Q: The surface this antibody Fv covers is a spread of strands, with neighbouring helices and loops, on a DUF3077 domain-containing protein from Pseudomonadaceae.

The target sequence is: MTEWVISYQKDNNTSTLDMNHDGRPSIEQATAFLLGWVRQNLPAGEYGAARDQHGDASSTELLRRYGITLSGIAEK

The starting design is: VH: EVQLVQSGAEVKKPGESLKISCKGSGYSFSYYFIGWVRQMPGKGLEWMGMIFPHLSNIYYSEKFKVQVTISADKSISTAYLQWSSLKASDTAMYYCARVEYSTLGAYLYWGQGTLVTVSS VL: DIVMTQTPLSLSVTPGQPASISCRSSQSVVDRNGYTFLHWYLQKPGQSPQLLIYEVSKRASGVPDRFSGSGSGTDFTLKISRVEAEDVGVYYCMQVLQAPYTFGQGTKVEIK

This is the structural model for those sequences.
């Protein structure tokens, strides 16, 4: 287990969240972790219309419900 | 190997429209921010904005928000910068750049630049 | 907007001598978790910018160890321990904590 920092965009700000993971998390793994945290810690809203139905569900929920986009996965 | 290849140099007149492109290859295009950076002749770098292609979420510098349109076409792995009506002051070099996840938002990969010249 | 101010704007260096470039932000570029969103780029003559240093002090792949970065909060420094001819170009600091992301004005480094 090593500690990683994921960064995300919300509004005009970059924010971070620490994540423990064996090896570098994939984009999908980091996105799912971020969504899990966001669901419990940030207020939901409505930030966009329905988009491409082939989009990743976690990324879509982050954007539509929370206005959040993943921007980084760095080693701590 | 990650590459960003931009469209060729443009010579335009004031009032004309223009759309320049930045094609990404060697990575999963949709899941990385692409930023646009302007460099006026003899001047420094200015961040114009960025797009996350998967969801088409766009962040603009307020200075450029009404002057340009940023867009992307995921099906051909291409980001765009577009003017509806060019001005002489739009004469500049325009770079696209891709965020590197391991660097907390730094731009590691850059296109070769597109020179746009606007003169009567 | 976070304004990034570099000093000096121009620097003429004898080969083999050190160089130091200052970058000051108008407000903190550190997030509430202590991560610093400050990066340095080099633009060599006729080339696209290239990442040199990220997160204040981390060298990008292939960047020689004569380049080092330091600082905290609002005050940052890029140092070249021994300037070589290939180091000629314009150096930019950049913050990516808050959109619009902003560059410093650039510091032109020349060989004397």
């Amino acid at each position: 287990m090593t500690e990683w920092v994921i960064s995300y965009q919300k509004d005009n700000n970059t924010s971070t969240l620490d994540m423990n993971h064996d090896g570098r998390p994939s984009i999908e793994q980091a996105t799912a972790f971020l969504l899990g945290w966001v669901r419990q810690n940030l207020p939901a809203g409505e930030y966009g219309a329905a988009r491409d139905q082939h989009g990743d569900a976690s990324s879509t929920e982050l954007l539509r419900r929370y206005g959040i986009t993943l921007s980084g996965i760095a080693e701590k | 190997e990650v590459q960003l290849v931009q469209s060729g140099a443009e010579v335009k007149k004031p009032g004309e429209s223009l759309k320049i492109s930045c094609k990404g290859s060697g990575y999963s295009f949709s899941y990385y921010f692409i930023g646009w950076v302007r460099q006026m002749p003899g001047k420094g770098l200015e961040w114009m904005g960025m797009i996350f292609p998967h969801l088409s979420n766009i962040y603009y510098s307020e200075k450029f928000k009404v002057q340009v349109t940023i867009s992307a076409d995921k099906s051909i792995s291409t980001a765009y910068l577009q003017w509806s009506s060019l001005k002489a002051s739009d004469t500049a070099m325009y770079y696209c750049a891709r965020v590197e996840y391991s660097t907390l938002g730094a731009y590691l990969y850059w296109g070769q630049g597109t020179l746009v010249t606007v003169s009567s | 907007d976070i304004v990034m101010t570099q000093t000096p704007l121009s620097l003429s260096v004898t080969p083999g001598q050190p160089a130091s470039i200052s970058c000051r932000s108008s407000q903190s570029v550190v997030d509430r978790n202590g991560y610093t969103f400050l990066h340095w780029y080099l633009q060599k003559p006729g080339q696209s910018p290239q990442l040199l240093i990220y997160e204040v002090s981390k060298r990008a792949s292939g960047v020689p160890d004569r380049f080092s970065g330091s600082g905290s909060g609002t005050d940052f420094t890029l140092k070249i321990s021994r300037v070589e001819a290939e180091d000629v170009g314009v150096y930019y600091c950049m913050q990516v904590l808050q959109a619009p992301y902003t560059f410093g004005q650039g510091t032109k480094v020349e060989i004397k």

How do the two meet?

A: All the structures and binding effects here come from computation rather than measurement. Numbering runs sequentially along each chain, not by an antibody scheme. The light chain hydrogen-bonds along the target stretch from N12 to D18. The heavy chain covers the target's T69 to A74 strand, plus its helical I27 and L63.

Q: Trial 1 is D to H at light-chain position 31. What does the aspartate do?

A: It rests against target T16 and hydrogen-bonds to it. With histidine, the design is predicted to bind worse than the start. The ring bonds instead to target S15 and the T14 backbone, which apparently does not make up for leaving T16.

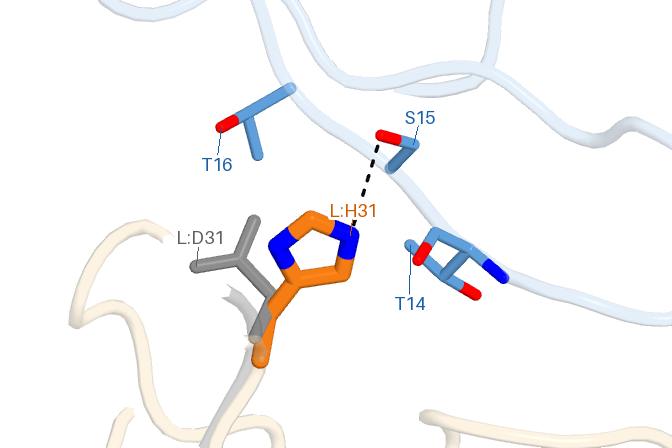
The D to H edit at light-chain position 31, with the old side chain gray, the new one orange, and target T14, S15 and T16 blue. Only one of the repeated predictions is pictured each time, with dashes for its possible hydrogen bonds; the text goes by what most predictions agree on, which may be fewer bonds.

Q: What about trial 2, K to N at light-chain position 58?

A: The lysine only grazes target E75. The edit ranks better and is carried forward in the running best. The asparagine has no lasting target contact, but heavy-chain L104 now reaches target G72, and light-chain D31 bonds to the target's T16 backbone. The benefit may therefore be indirect.

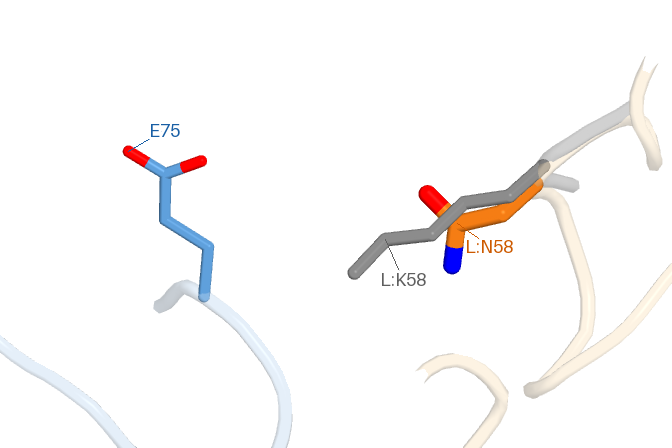
The K to N edit at light-chain position 58, with target E75.

Q: Trial 3 changes F to D at light-chain position 37. What follows?

A: The phenylalanine lies against target S7, T14 and T16. Predicted binding is greatly reduced, and the model cannot place the binder reliably. Threonines offer methyl groups for a ring to cover, so a short, charged group that is costly to bury is probably a poor substitute.

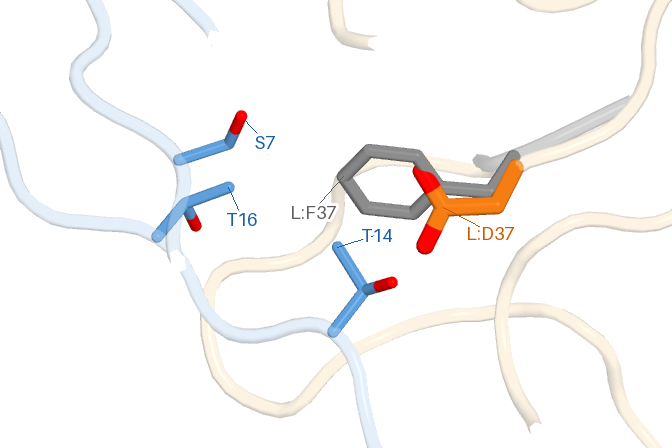
The F to D edit at light-chain position 37, with target S7, T14 and T16.

Q: And trial 4, S to L at heavy-chain position 102?

A: In the running best, the serine shares a backbone hydrogen bond with target I73. Leucine ranks far worse. It touches target R24, but that bond goes, and heavy-chain Y101 and L104 lose target L70 and G72 respectively. Despite contacts gained elsewhere, the added bulk seems to unseat this loop from the strand.

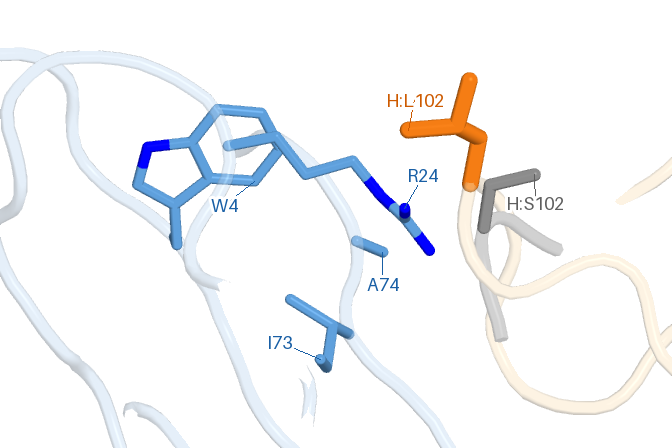
The S to L edit at heavy-chain position 102, with target W4, R24, I73 and A74.

Q: Trial 5 is S to P at heavy-chain position 102. How does that fare?

A: The same backbone bond to target I73 is involved. Predicted affinity decreases sharply, with no dependable arrangement of the complex. Proline lacks an amide hydrogen and restricts the backbone, either of which could disturb pairing with the strand.

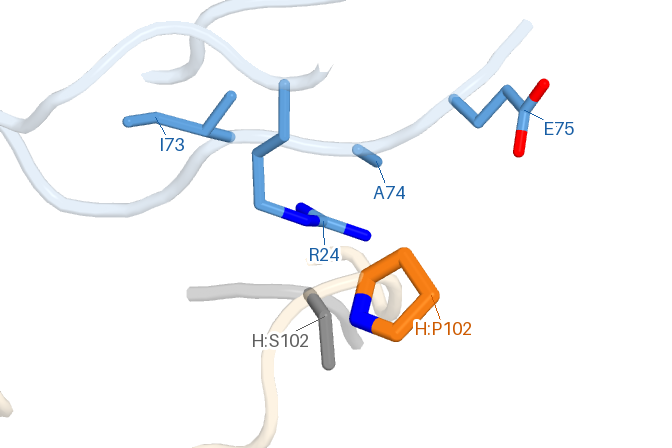
The S to P edit at heavy-chain position 102, with target R24, I73, A74 and E75.

Q: Trial 6 pairs L to D at heavy-chain position 55 with F to L at light-chain position 37. What happens?

A: Heavy-chain L55 touches target L63, and the phenylalanine covers target S7, T14 and T16. The pair ranks worse. The aspartate still meets L63, but the new leucine keeps only T14, and light-chain N33 loses its bond to the target's T16 backbone. Reduced coverage or a charge beside a hydrophobic residue could be responsible.

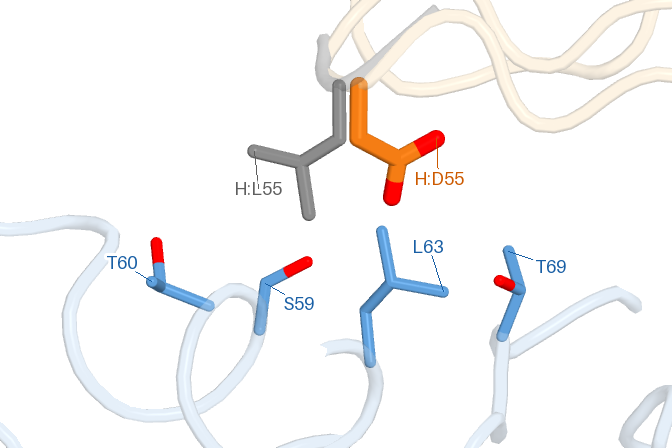
The L to D edit at heavy-chain position 55, with target S59, T60, L63 and T69.

Q: What of trial 7, Y to F at heavy-chain position 107 and Y to R at light-chain position 35?

A: The heavy-chain tyrosine has no persistent target contact, while the light-chain one lies on target V5 and T16 and hydrogen-bonds to D18. This variant is less likely to bind, by the model. The phenylalanine stays out of contact, and the arginine retains only V5, without pairing with the acidic D18. That loss is a plausible cause, though the edits are not separated.

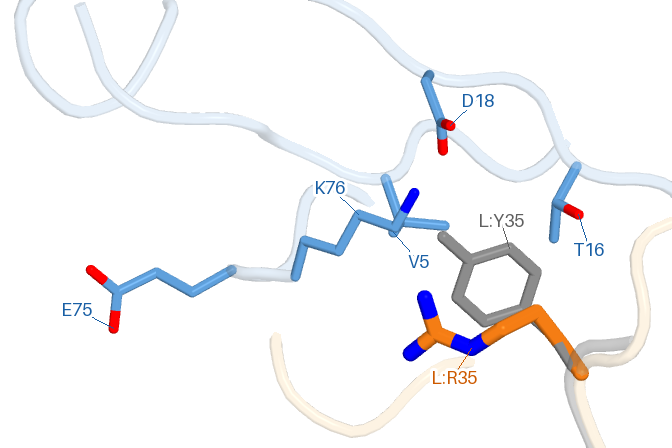
The Y to R edit at light-chain position 35, with target V5, T16 and D18.

Q: Trial 8 is Y to L at heavy-chain position 31. Where does that sit?

A: The tyrosine leans on target D56. Predicted affinity decreases. Leucine turns to target I27 instead, suggesting that this hydrophobic contact is worth less than a long, polar-tipped ring reaching D56.

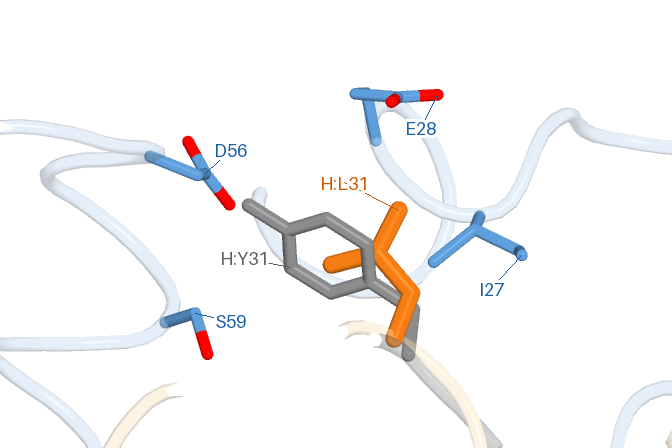
The Y to L edit at heavy-chain position 31, with target I27, E28, D56 and S59.

Q: How about trial 9, D to P at light-chain position 31?

A: The aspartate here bonds to both the side chain and backbone of target T16. The proline variant is predicted to bind far worse. Proline makes no stable target contact, light-chain N33 loses its bond to the T16 backbone, and heavy-chain contacts with target Q9 and V5 thin out. Removing a polar anchor while constraining the loop probably disturbs the wider fit.

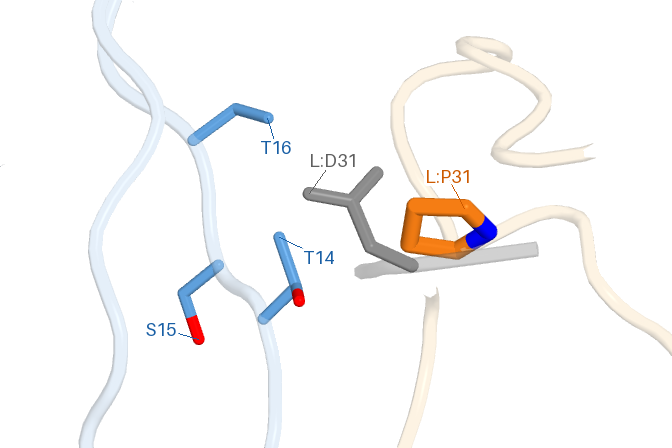
The D to P edit at light-chain position 31, with target T14, S15 and T16.

Q: Trial 10 combines Y to L at light-chain position 35 with V to Y at light-chain position 96. What is the result?

A: The original tyrosine engages target V5, T16 and D18, and the valine's backbone bonds to target T14. Together the edits rank far worse, and no trustworthy complex emerges. Leucine cannot supply the D18 bond, and the new tyrosine may crowd its loop, but neither can be singled out.

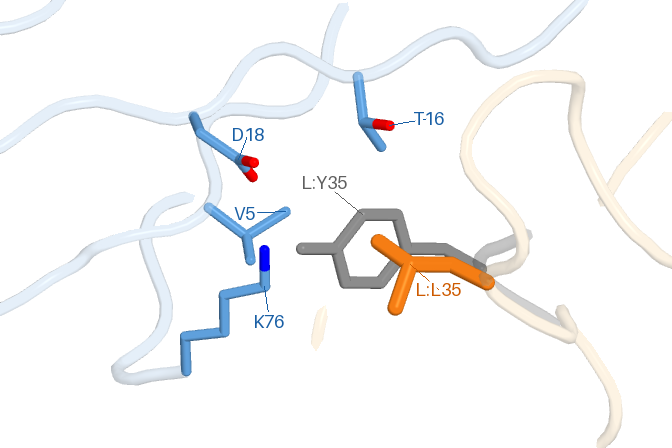
The Y to L edit at light-chain position 35, with target V5, T16, D18 and K76.

Q: And trial 11, V to W at heavy-chain position 99 with Y to H at heavy-chain position 101?

A: The valine just brushes target S71. The tyrosine spans target I27 and L70 through I73, with a backbone bond to I73. Predicted binding is reduced. Tryptophan settles on S71 and bonds to its backbone, while histidine keeps I27, G72 and the I73 bond. Other contacts shift, including heavy-chain Y32 leaving target I27. Crowding by tryptophan or histidine's greater polarity might outweigh the gains.

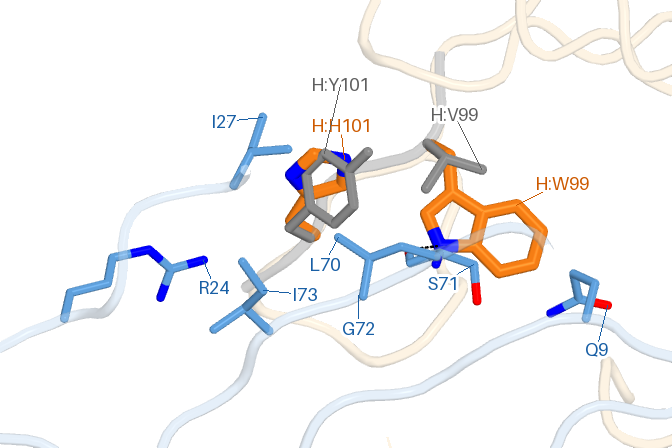
The V to W edit at heavy-chain position 99 and Y to H at heavy-chain position 101, with target I27 and L70 through I73.

Q: Trial 12 has Y to F at heavy-chain position 31 and D to L at light-chain position 31. How does it compare?

A: The tyrosine meets target D56, and the aspartate bonds to target T16. By the model, this design is much less likely to bind, and its placement is uncertain. Both edits remove hydrogen-bonding groups. Losing the aspartate would fit trials 1 and 9, but the tyrosine hydroxyl may matter too.

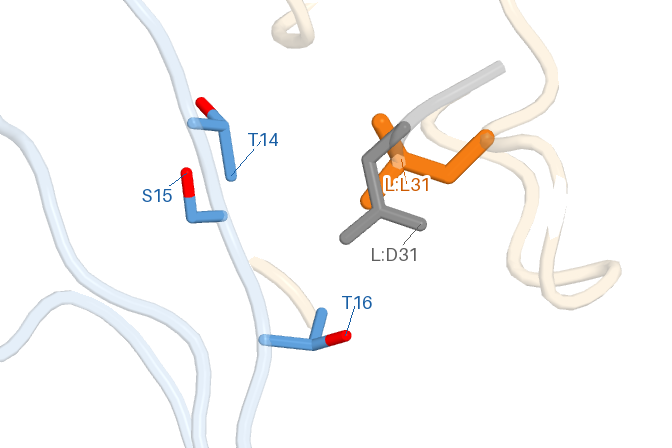
The D to L edit at light-chain position 31, with target T14, S15 and T16.

Q: What does trial 13, L to I at heavy-chain position 104, do?

A: The leucine sits against target V5, G72 and A74. Predicted affinity decreases steeply. Isoleucine holds only A74, and light-chain F37 loses target S7. Isoleucine branches closer to the backbone, which may fit this loop poorly.

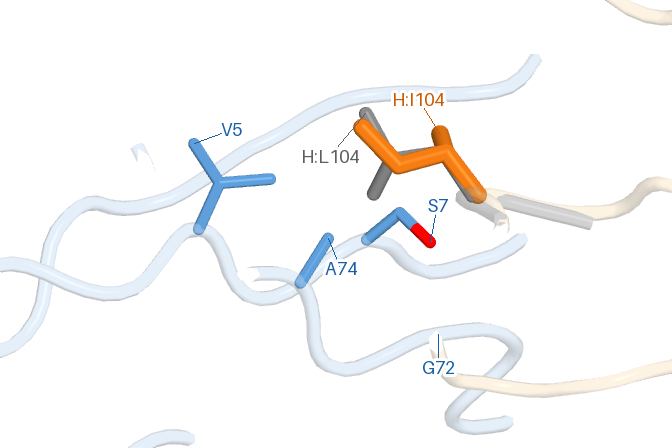
The L to I edit at heavy-chain position 104, with target V5, S7, G72 and A74.

Q: And trial 14, L to Y at heavy-chain position 104?

A: Again the leucine starts on target V5, G72 and A74. Predicted binding is improved, so tyrosine joins the running best. It too holds only A74, and light-chain F37 again loses target S7, while heavy-chain Y31 gains target I27. The local contacts thus do not explain the contrast with isoleucine, though side-chain shape might.

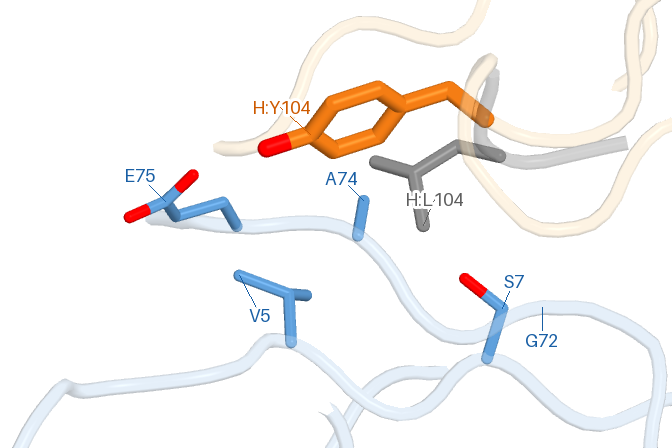
The L to Y edit at heavy-chain position 104, with target V5, G72, A74 and E75.

Q: Trial 15 brings N to S at heavy-chain position 57 and Y to D at light-chain position 35. What comes of it?

A: The asparagine touches target L63 and bonds to T69, and the tyrosine engages target V5, T16 and D18. The variant ranks far worse, with no convincing bound structure. Serine may be too short for T69, and aspartate may repel D18, but their shares are unknown.

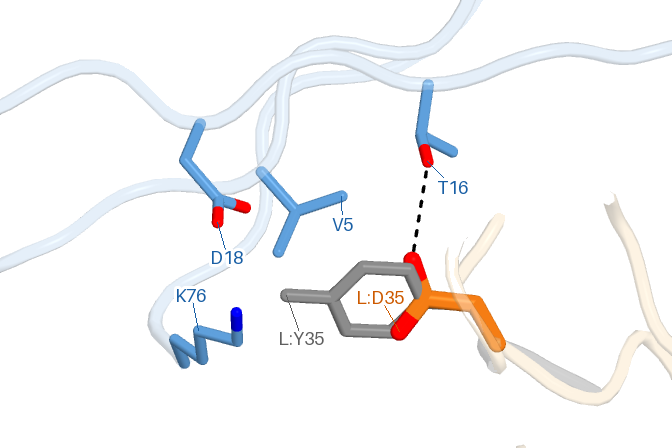
The Y to D edit at light-chain position 35, with target V5, T16, D18 and K76.

Q: What about trial 16, L to N at light-chain position 97?

A: The leucine bonds to target T14 through its backbone. Predicted binding is essentially unchanged, and the running best keeps leucine. Asparagine preserves the backbone-to-backbone bond, though not the one to the T14 side chain, and some heavy-chain contacts shift. A position working through its backbone plausibly depends less on its side chain.

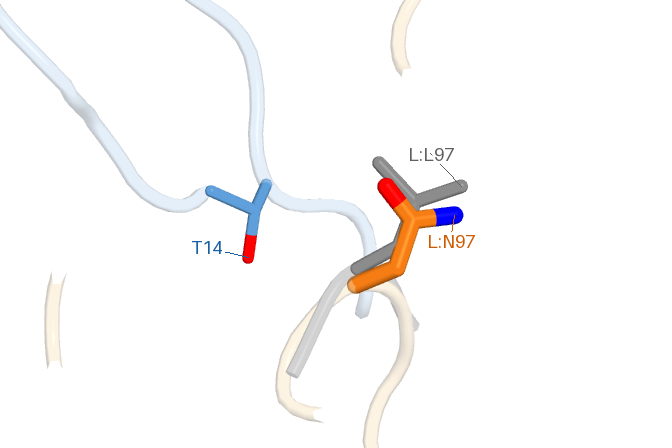
The L to N edit at light-chain position 97, with target T14.

Q: Trial 17 is H to N at heavy-chain position 54 with Y to L at heavy-chain position 101. How does it fare?

A: The histidine only skims target D56, S59 and T60. The tyrosine covers target I27 and L70 through I73, with its backbone bond to I73. Predicted affinity increases, and both edits enter the running best. Asparagine hydrogen-bonds to D56, leucine keeps I27, G72 and the I73 bond, and heavy-chain framework K74 bonds to the backbone of the target's H54. The new polar contacts may help, but neither edit is tested alone.

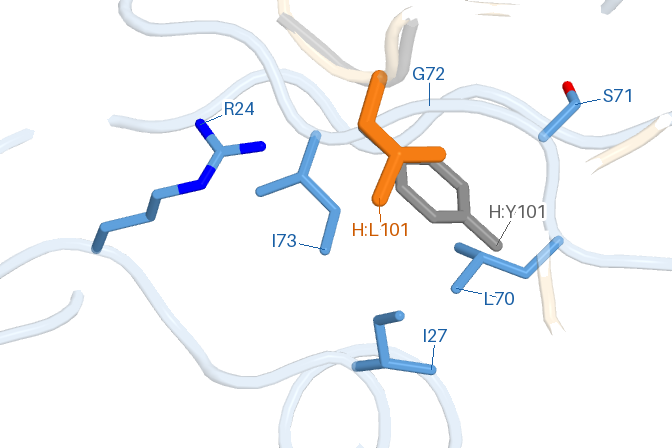
The Y to L edit at heavy-chain position 101, with target R24, I27 and L70 through I73.

Q: And trial 18, F to P at light-chain position 37?

A: The ring now lies on target T14 and T16. With proline, the design is predicted to bind far worse, and the model finds no secure way to seat it. Proline probably both uncovers the threonines and strains the binder's backbone.

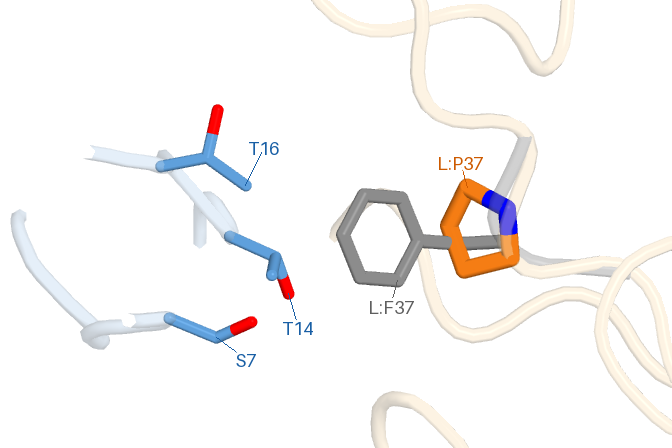
The F to P edit at light-chain position 37, laid onto the earlier design's pose, with target S7, T14 and T16.

Q: Which design is best overall?

A: The one from trial 17, which ranks far better than the start and has a confidently predicted interface. It carries K to N at light-chain position 58 and, in the heavy chain, H to N at position 54, Y to L at position 101 and L to Y at position 104.

Its sequence is: VH: EVQLVQSGAEVKKPGESLKISCKGSGYSFSYYFIGWVRQMPGKGLEWMGMIFPNLSNIYYSEKFKVQVTISADKSISTAYLQWSSLKASDTAMYYCARVELSTYGAYLYWGQGTLVTVSS VL: DIVMTQTPLSLSVTPGQPASISCRSSQSVVDRNGYTFLHWYLQKPGQSPQLLIYEVSNRASGVPDRFSGSGSGTDFTLKISRVEAEDVGVYYCMQVLQAPYTFGQGTKVEIK

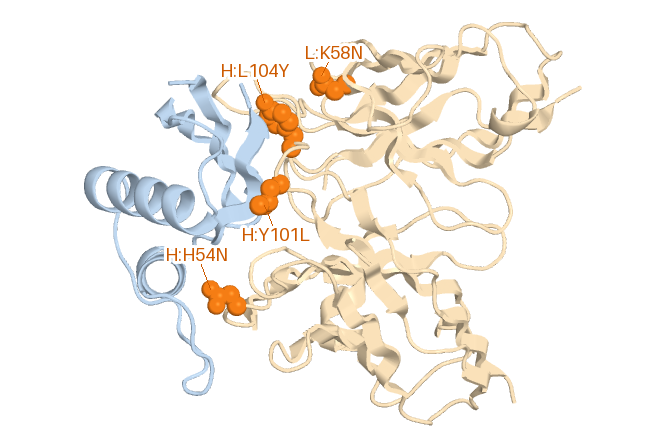
The whole final complex, with the target pale blue, the binder pale orange and side chains that differ from the start as orange spheres.

Q: So what does this target want from a binder?

A: Along the target's T14 to D18 strand, the predictions favor hydrogen bonds flanked by aromatic rings: light-chain D31 and N33 bonding to T16, light-chain F37 covering the threonines, and light-chain Y35 reaching V5 and D18. Light-chain position 97 contributes through its backbone and accepts leucine or asparagine.

Around target I73, they favor backbone pairing from heavy-chain position 101, with leucine or tyrosine there against target I27, a small serine at heavy-chain 102 and tyrosine at heavy-chain 104. Near target D56, the favored design offers hydrogen-bond donors, heavy-chain Y31 and N54.

The predictions argue against proline at light-chain 31 or 37, leucine or proline at heavy-chain 102, and isoleucine at heavy-chain 104. They also disfavor trading the light-chain rings at 35 and 37 for charged or smaller side chains, although position 35 changes only alongside other edits.